# Reading a nanobody interface on a HicA toxin

The target is a HicA family toxin from a type II toxin-antitoxin system of Verrucomicrobiota. The site is largely helical, with neighbouring loops and a little strand.

Target sequence: MRLPRDVSGPELVKALRTLGYESTRQRGSHLRVTTQQGGQHHEVVPNHRSIKTGTLSGILKSIAAHHRMTVDELLAILKL

Starting nanobody: QVQLVESGGGLVQAGGSLKVSCAASGRTSDDYFMAWFRQAPGKEREFVSGILTESYTLYADSVKGRFTISRDNTKNTVSLQMDSLKPEDTAVYYCAAFDRGEAYIGKPEYAAYWGQGTQVTVSS

Here is the predicted structure of the unmutated complex.
Amino acid sequence: MRLPRDVSGPELVKALRTLGYESTRQRGSHLRVTTQQGGQHHEVVPNHRSIKTGTLSGILKSIAAHHRMTVDELLAILKL
Amino acid sequence: QVQLVESGGGLVQAGGSLKVSCAASGRTSDDYFMAWFRQAPGKEREFVSGILTESYTLYADSVKGRFTISRDNTKNTVSLQMDSLKPEDTAVYYCAAFDRGEAYIGKPEYAAYWGQGTQVTVSS
Repeated sequence: MRLPRDVSGPELVKALRTLGYESTRQRGSHLRVTTQQGGQHHEVVPNHRSIKTGTLSGILKSIAAHHRMTVDELLAILKL
Repeated sequence: QVQLVESGGGLVQAGGSLKVSCAASGRTSDDYFMAWFRQAPGKEREFVSGILTESYTLYADSVKGRFTISRDNTKNTVSLQMDSLKPEDTAVYYCAAFDRGEAYIGKPEYAAYWGQGTQVTVSS
């Protein structure tokens, strides 16, 4: 699995709109997003200029699992 | 600057099949997600199907199991195979293109480009 470098929180949230994620209220340094596509699923995205690789991997794995795809397929959809 | 041209519409008996196609020109399919919408007289334009990858396709509940969306990147086309057609499938079918990473594919207001539509009529 090859992760993009220097992905910001806002960039990730914007890209996730393609899978139906809408942002809600920010809580501290985190952005909360929710989708109804494929069922309800919530994620919390750090509002940082560069998301740490481990955190990004965890978020992407959670999203990919909900949508029944591989992380590589997810990355192709998001084009981070 | 993407132009979308639908084809393949027509009149078909209930229970029959029809395939509509959408040819895209201007830019490669790598820049856009493609979807089909439809609009029946007096109704709002509604989502029918979309394709994000060959293994991740979306369908409205009303067409699941009857319609199949597919993409041919060598011809830069997206197609919708419509089987077991019902009179309530009668509508103008529109092809739409959505920018990758910016837009919710199931909502018509997020489409960047639209085709002119192709009429599908299903008689009893």

Numbering runs sequentially along each chain, without an antibody scheme. Every structure and change in binding here is computed rather than measured. Each variant is compared with the template, the best design so far.

## CDR3 and its CDR1 neighbours

The binder's Y104, in CDR3, rests against the target's G20. How does Y104D affect the favourability of binding? The prediction goes down, and the template stays. No reliable pose emerges, but a small, charged aspartate probably cannot replace the ring's packing.

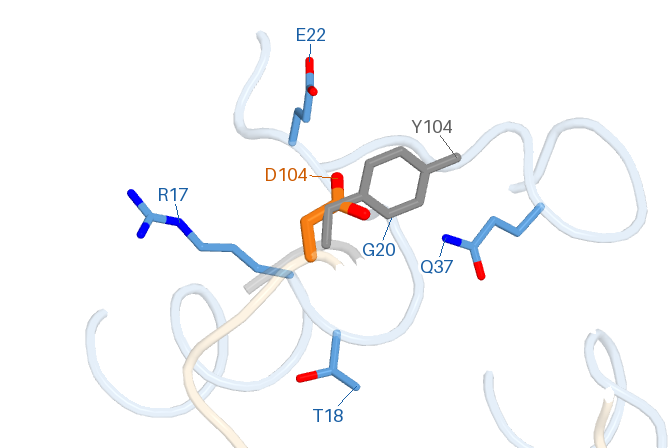
Y104D near the target's R17, G20 and E22, with the old side chain gray, the new one orange and target residues blue. Dashes in these pictures mark polar contacts in a single prediction; the text counts only contacts that most of the models share.

Further along CDR3, K107 only grazes the target's E22. Would discarding K107R mean missing a better binder? No, predicted binding is about the same, so lysine stays. The variant's pose is uncertain, though keeping the positive charge may explain the tolerance.

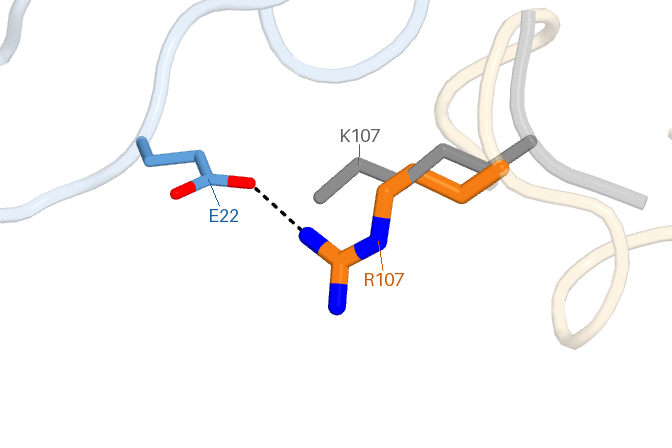
K107R beside the target's E22.

CDR3's R100 lies against the target's K79, although both are positive. What should R100I do to binding strength? It is predicted to weaken it and is set aside. Without a dependable pose, we can only infer that arginine offers something that outweighs the repulsion.

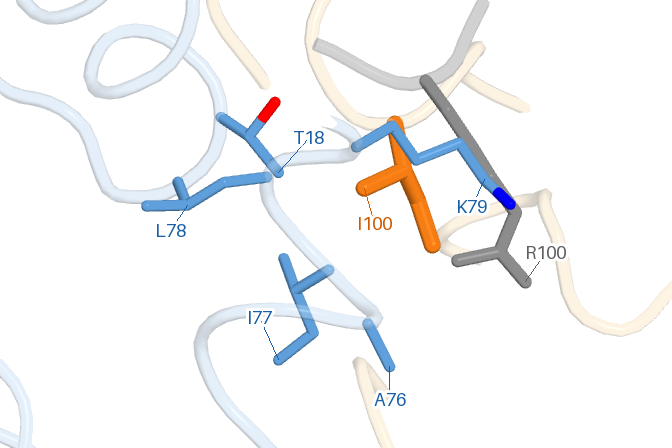
R100I near the target's A76, I77 and K79.

F33 in CDR1 contacts the target's T18 and I77, while A103 in CDR3 makes a backbone hydrogen bond to T18. Is F33M with A103G a gain or a loss? The prediction is a wash, and neither is kept. M33 touches only T18, and G103 skims R17 and T18. The binder's Y104 gains a backbone-to-backbone bond with the target's R17, while its E102 leaves the target's K14, so gains and losses may cancel.

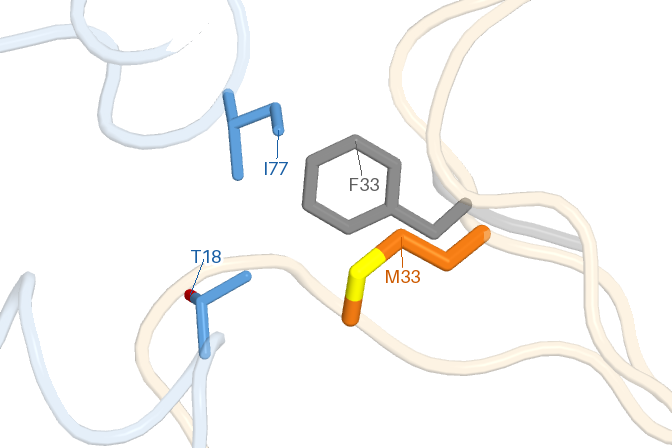
F33M beside the target's T18 and I77.

CDR1's D30 has no steady partner, and R100 still meets the target's K79. Is binding lower or higher after D30E with R100D? Lower, by prediction, so both are dropped. An acid near K79 sounds attractive, but no trustworthy pose shows such a pairing, and the two mutations' effects cannot be separated.

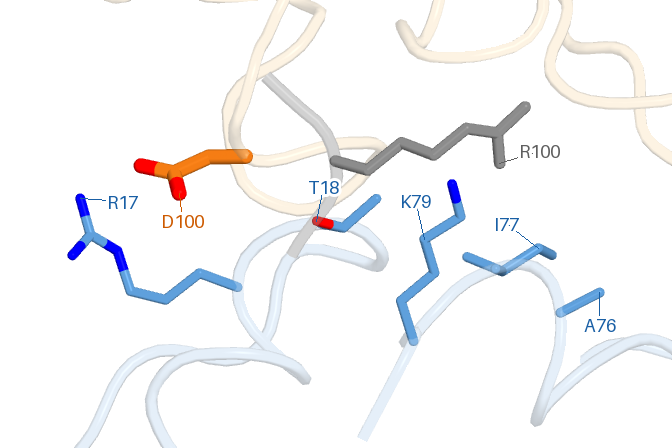
R100D laid onto the template's pose, near the target's I77 and K79.

CDR3's E102 leans on the target's K14. Is E102R a downgrade? No, it is a predicted upgrade and becomes the template. R102 merely brushes K14, R17 and T18, so the benefit may be indirect. The binder's L52 now meets T18, and its Y104 contacts R17 and hydrogen-bonds to the target's Y21 backbone, although its S55 loses a bond to the target's E73.

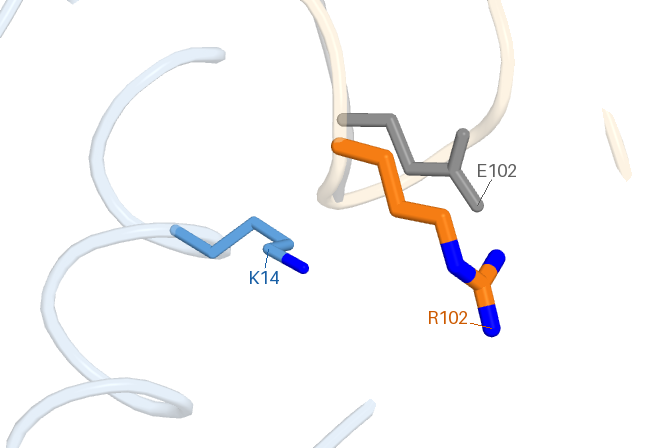
E102R beside the target's K14.

The binder's Y104 now lies across the target's R17, G20 and E22, holding that bond to Y21. How does binding respond to Y104W? It is computed to be less favourable, so tyrosine stays. Tryptophan keeps G20 and hydrogen-bonds to the target's Q37 but gives up the other contacts, while the binder's L52 and I105 leave T18. In this setting, the larger ring seems to unsettle nearby packing.

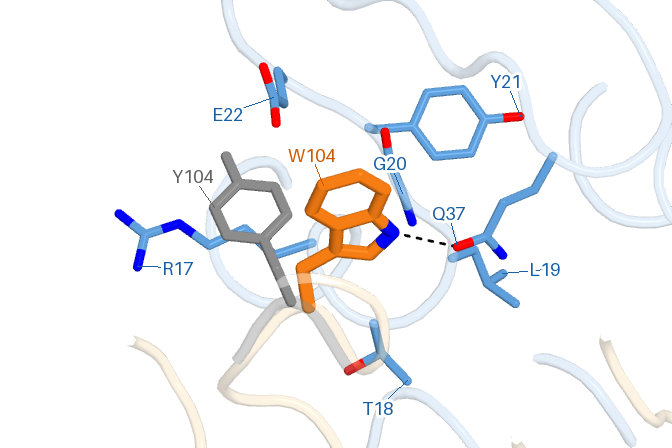
Y104W among the target's R17, G20, Y21, E22 and Q37.

## The CDR2 contact patch

The binder's Y56 nestles against the target's L19, H67 and M69 and hydrogen-bonds to Q37 and H67. Would we miss a better binder by skipping Y56D? No, predicted binding falls steeply, and the template stands. No convincing pose is found, but aspartate probably brings too little surface and an unwelcome charge to this partly hydrophobic patch.

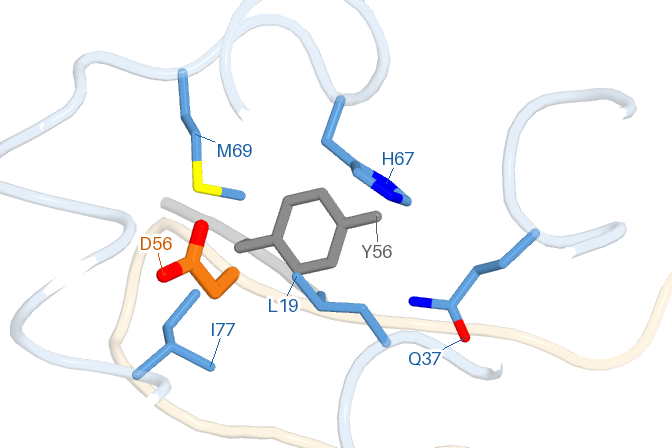
Y56D laid onto the template's pose, near the target's L19, Q37, H67 and M69.

The binder's L52 touches the target's T18 and I77, while its A103 now only skims R17 and T18. What would you expect from L52Y with A103G? Predicted binding strengthens, and both carry forward. Y52 keeps leucine's partners, adds L19 and Q37, and hydrogen-bonds to Q37 and the T18 backbone, whereas G103 remains marginal. The target's K79 swaps its salt bridge from the binder's D31 to D30. The binder's R100 shifts its hydrogen bond from the target's A76 backbone to that of I77, nearing K79, and Y104 stops packing against R17. Tyrosine's ring and hydroxyl plausibly help, but neither mutation is tested alone.

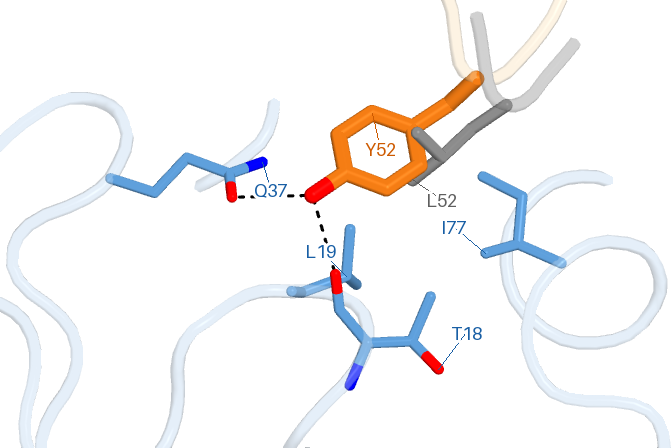
L52Y among the target's T18, L19, Q37 and I77.

In this template, Y56 still bonds to the target's Q37 and H67 and presses against H67 and M69. Is Y56K a gain or a loss? A large predicted loss, so it is rejected. The pose is unresolved, but a flexible, charged chain seems a poor substitute for a flat ring.

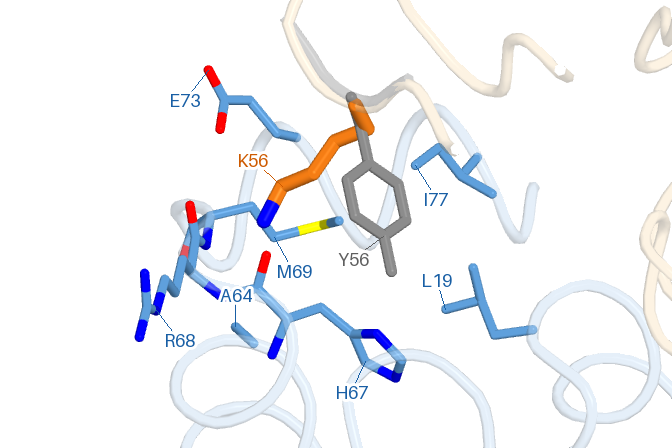
Y56K laid onto the template's pose, near the target's H67, M69 and E73.

Y56E puts glutamate in place of the same tyrosine, with its ties to Q37, H67 and M69. Is binding lower or higher? Far lower in the prediction, and Y56 remains. Again no pose is reliable. Since both charges fare badly, the patch likely prefers a neutral aromatic that can hydrogen-bond.

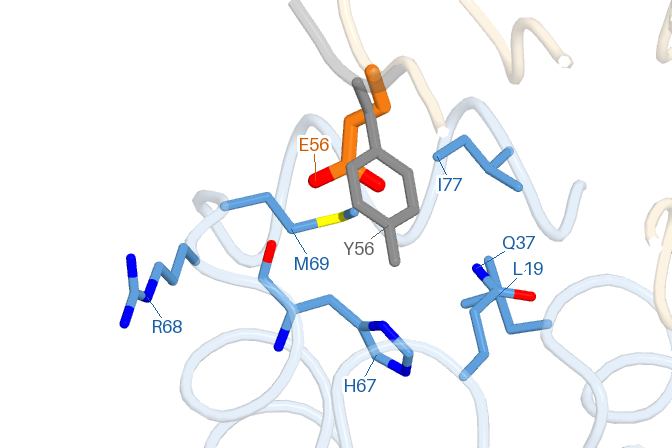
Y56E laid onto the template's pose, near the target's Q37, H67 and M69.

## The CDR3 edge and CDR1

Near the end of CDR3, Y110 hydrogen-bonds to the target's E22. Should Y110Q count as a downgrade? No, it is a computed upgrade and gives the new template. Q110 hardly reaches E22, but the binder's Y104 trades its backbone bond with R17 for contact with L19 and a hydrogen bond to Q37. This rearrangement may supply the gain, even though the binder's R102 approaches the similarly charged K14.

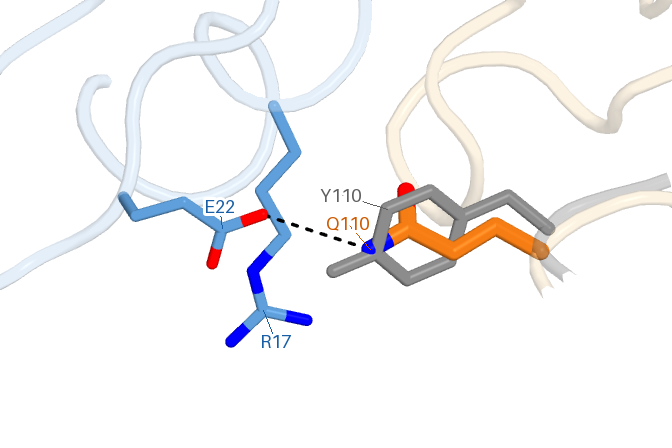
Y110Q beside the target's R17 and E22.

CDR1's F33 still spans the target's T18 and I77. What happens to the favourability of binding with F33L? It drops sharply in the model, so phenylalanine stays. Leucine only grazes T18 and misses I77, and the binder's Y104 loses its packing against Q37. Hydrophobicity without enough reach appears insufficient.

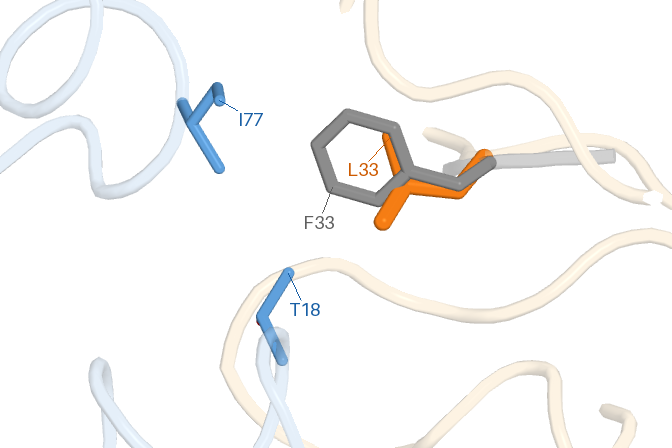
F33L beside the target's T18 and I77.

F33P replaces that same bridge between T18 and I77 with proline. Would leaving it out cost us a better binder? No, predicted binding declines greatly, so out it goes. Proline retains just a faint touch on T18, again suggesting inadequate reach, and it may also strain the backbone.

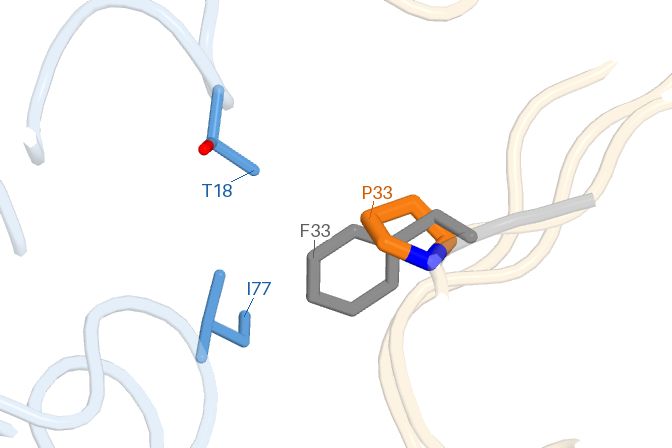
F33P beside the target's T18 and I77.

## The middle of CDR3

The binder's Y104 now sits against the target's L19, G20 and Q37, hydrogen-bonding to Q37. What might Y104I do? It weakens modelled binding and is not kept. Isoleucine settles on R17, G20 and E22 instead. The binder's Y56 gains contact with L19 and its Q110 bonds to R17, but these apparently cannot repay the loss of a hydrogen-bonding ring.

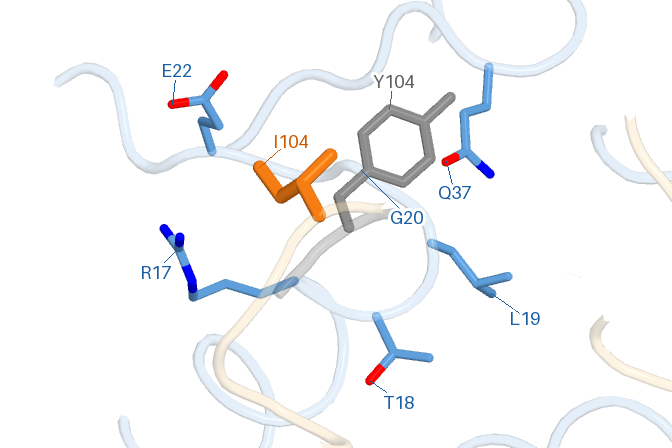
Y104I among the target's R17, L19, G20, E22 and Q37.

The binder's R100 bonds to the target's I77 backbone and lies along K79, while its G103 lightly touches R17 and T18. Is R100Y with G103Y a gain or a loss? A heavy predicted loss, leaving the template unchanged. Y100 keeps K79 but lacks the backbone bond, and Y103 covers R17, G20 and E22. The binder also loses Y56's bond to Q37 and Y104's contact with L19, so the paired rings may displace useful interactions.

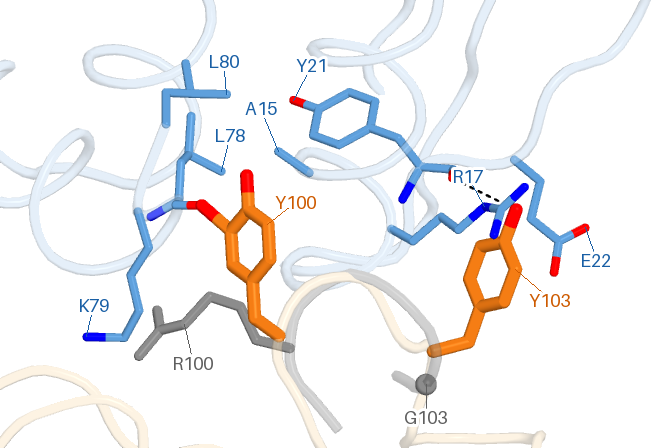
R100Y and G103Y near the target's R17, E22 and K79.

Consider Y104W on the present template, where tyrosine contacts the target's L19, G20 and Q37. Is binding lower or higher? Higher, by prediction, and the mutation is adopted. Tryptophan keeps the same partners and the Q37 hydrogen bond, so contacts alone do not explain the gain. Earlier, this mutation cost existing contacts; here the position already faces Q37, and a broader ring may fit without disruption.

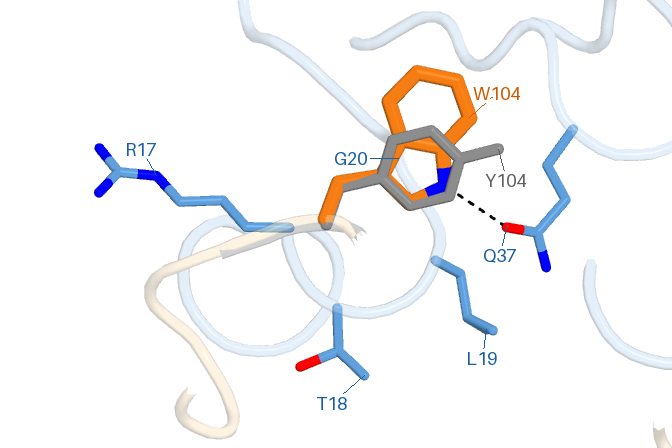
Y104W among the target's L19, G20 and Q37.

The binder's R100 holds the I77 backbone close to the target's K79, and its R102 is near the target's K14. Is R100V with R102L, which removes both like-charge pairings, a downgrade? Yes, a severe one in the prediction, and both arginines stay. No clear pose shows why. Losing R100's hydrogen bond may contribute, but the blame cannot be divided.

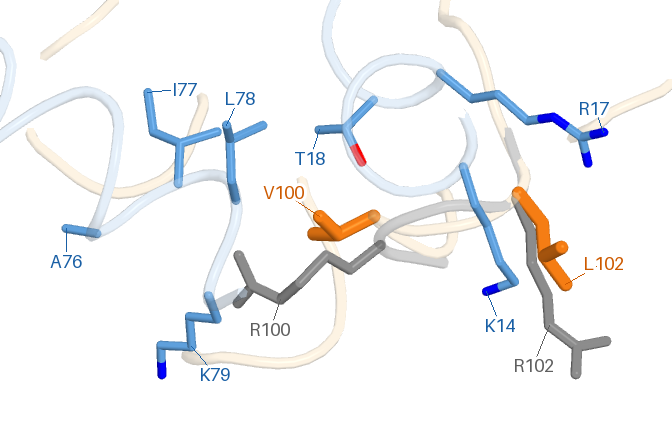
R100V and R102L laid onto the template's pose, near the target's K14, I77 and K79.

## The whole interface

The best design carries L52Y, E102R, A103G, Y104W and Y110Q. It is predicted to bind far better than the starting nanobody, with a confidently modelled interface.

Final sequence: QVQLVESGGGLVQAGGSLKVSCAASGRTSDDYFMAWFRQAPGKEREFVSGIYTESYTLYADSVKGRFTISRDNTKNTVSLQMDSLKPEDTAVYYCAAFDRGRGWIGKPEQAAYWGQGTQVTVSS

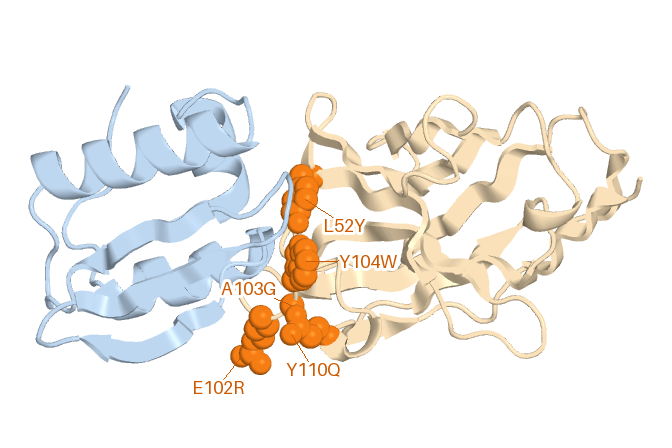
The final complex, with the target pale blue, the binder pale orange and side chains that differ from the start as orange spheres.

What does this target want? The predictions favour aromatic side chains at the heart of the interface: phenylalanine at binder position 33 across the target's T18 and I77, tyrosine at 52 reaching L19 and Q37, and tyrosine at 56 against H67 and M69. Position 104 suits a hydrogen-bonding ring, with tryptophan preferred in the setting where it already faces L19 and Q37.

Around these, they favour arginine at 100 and 102 and glutamine at 110, with glycine at 103 accompanying Y52, and the binder's K107 forming a salt bridge to the target's E22. They argue against charge at 56, leucine or proline at 33, aspartate or isoleucine at 104, and replacing R100 merely because a target lysine lies nearby.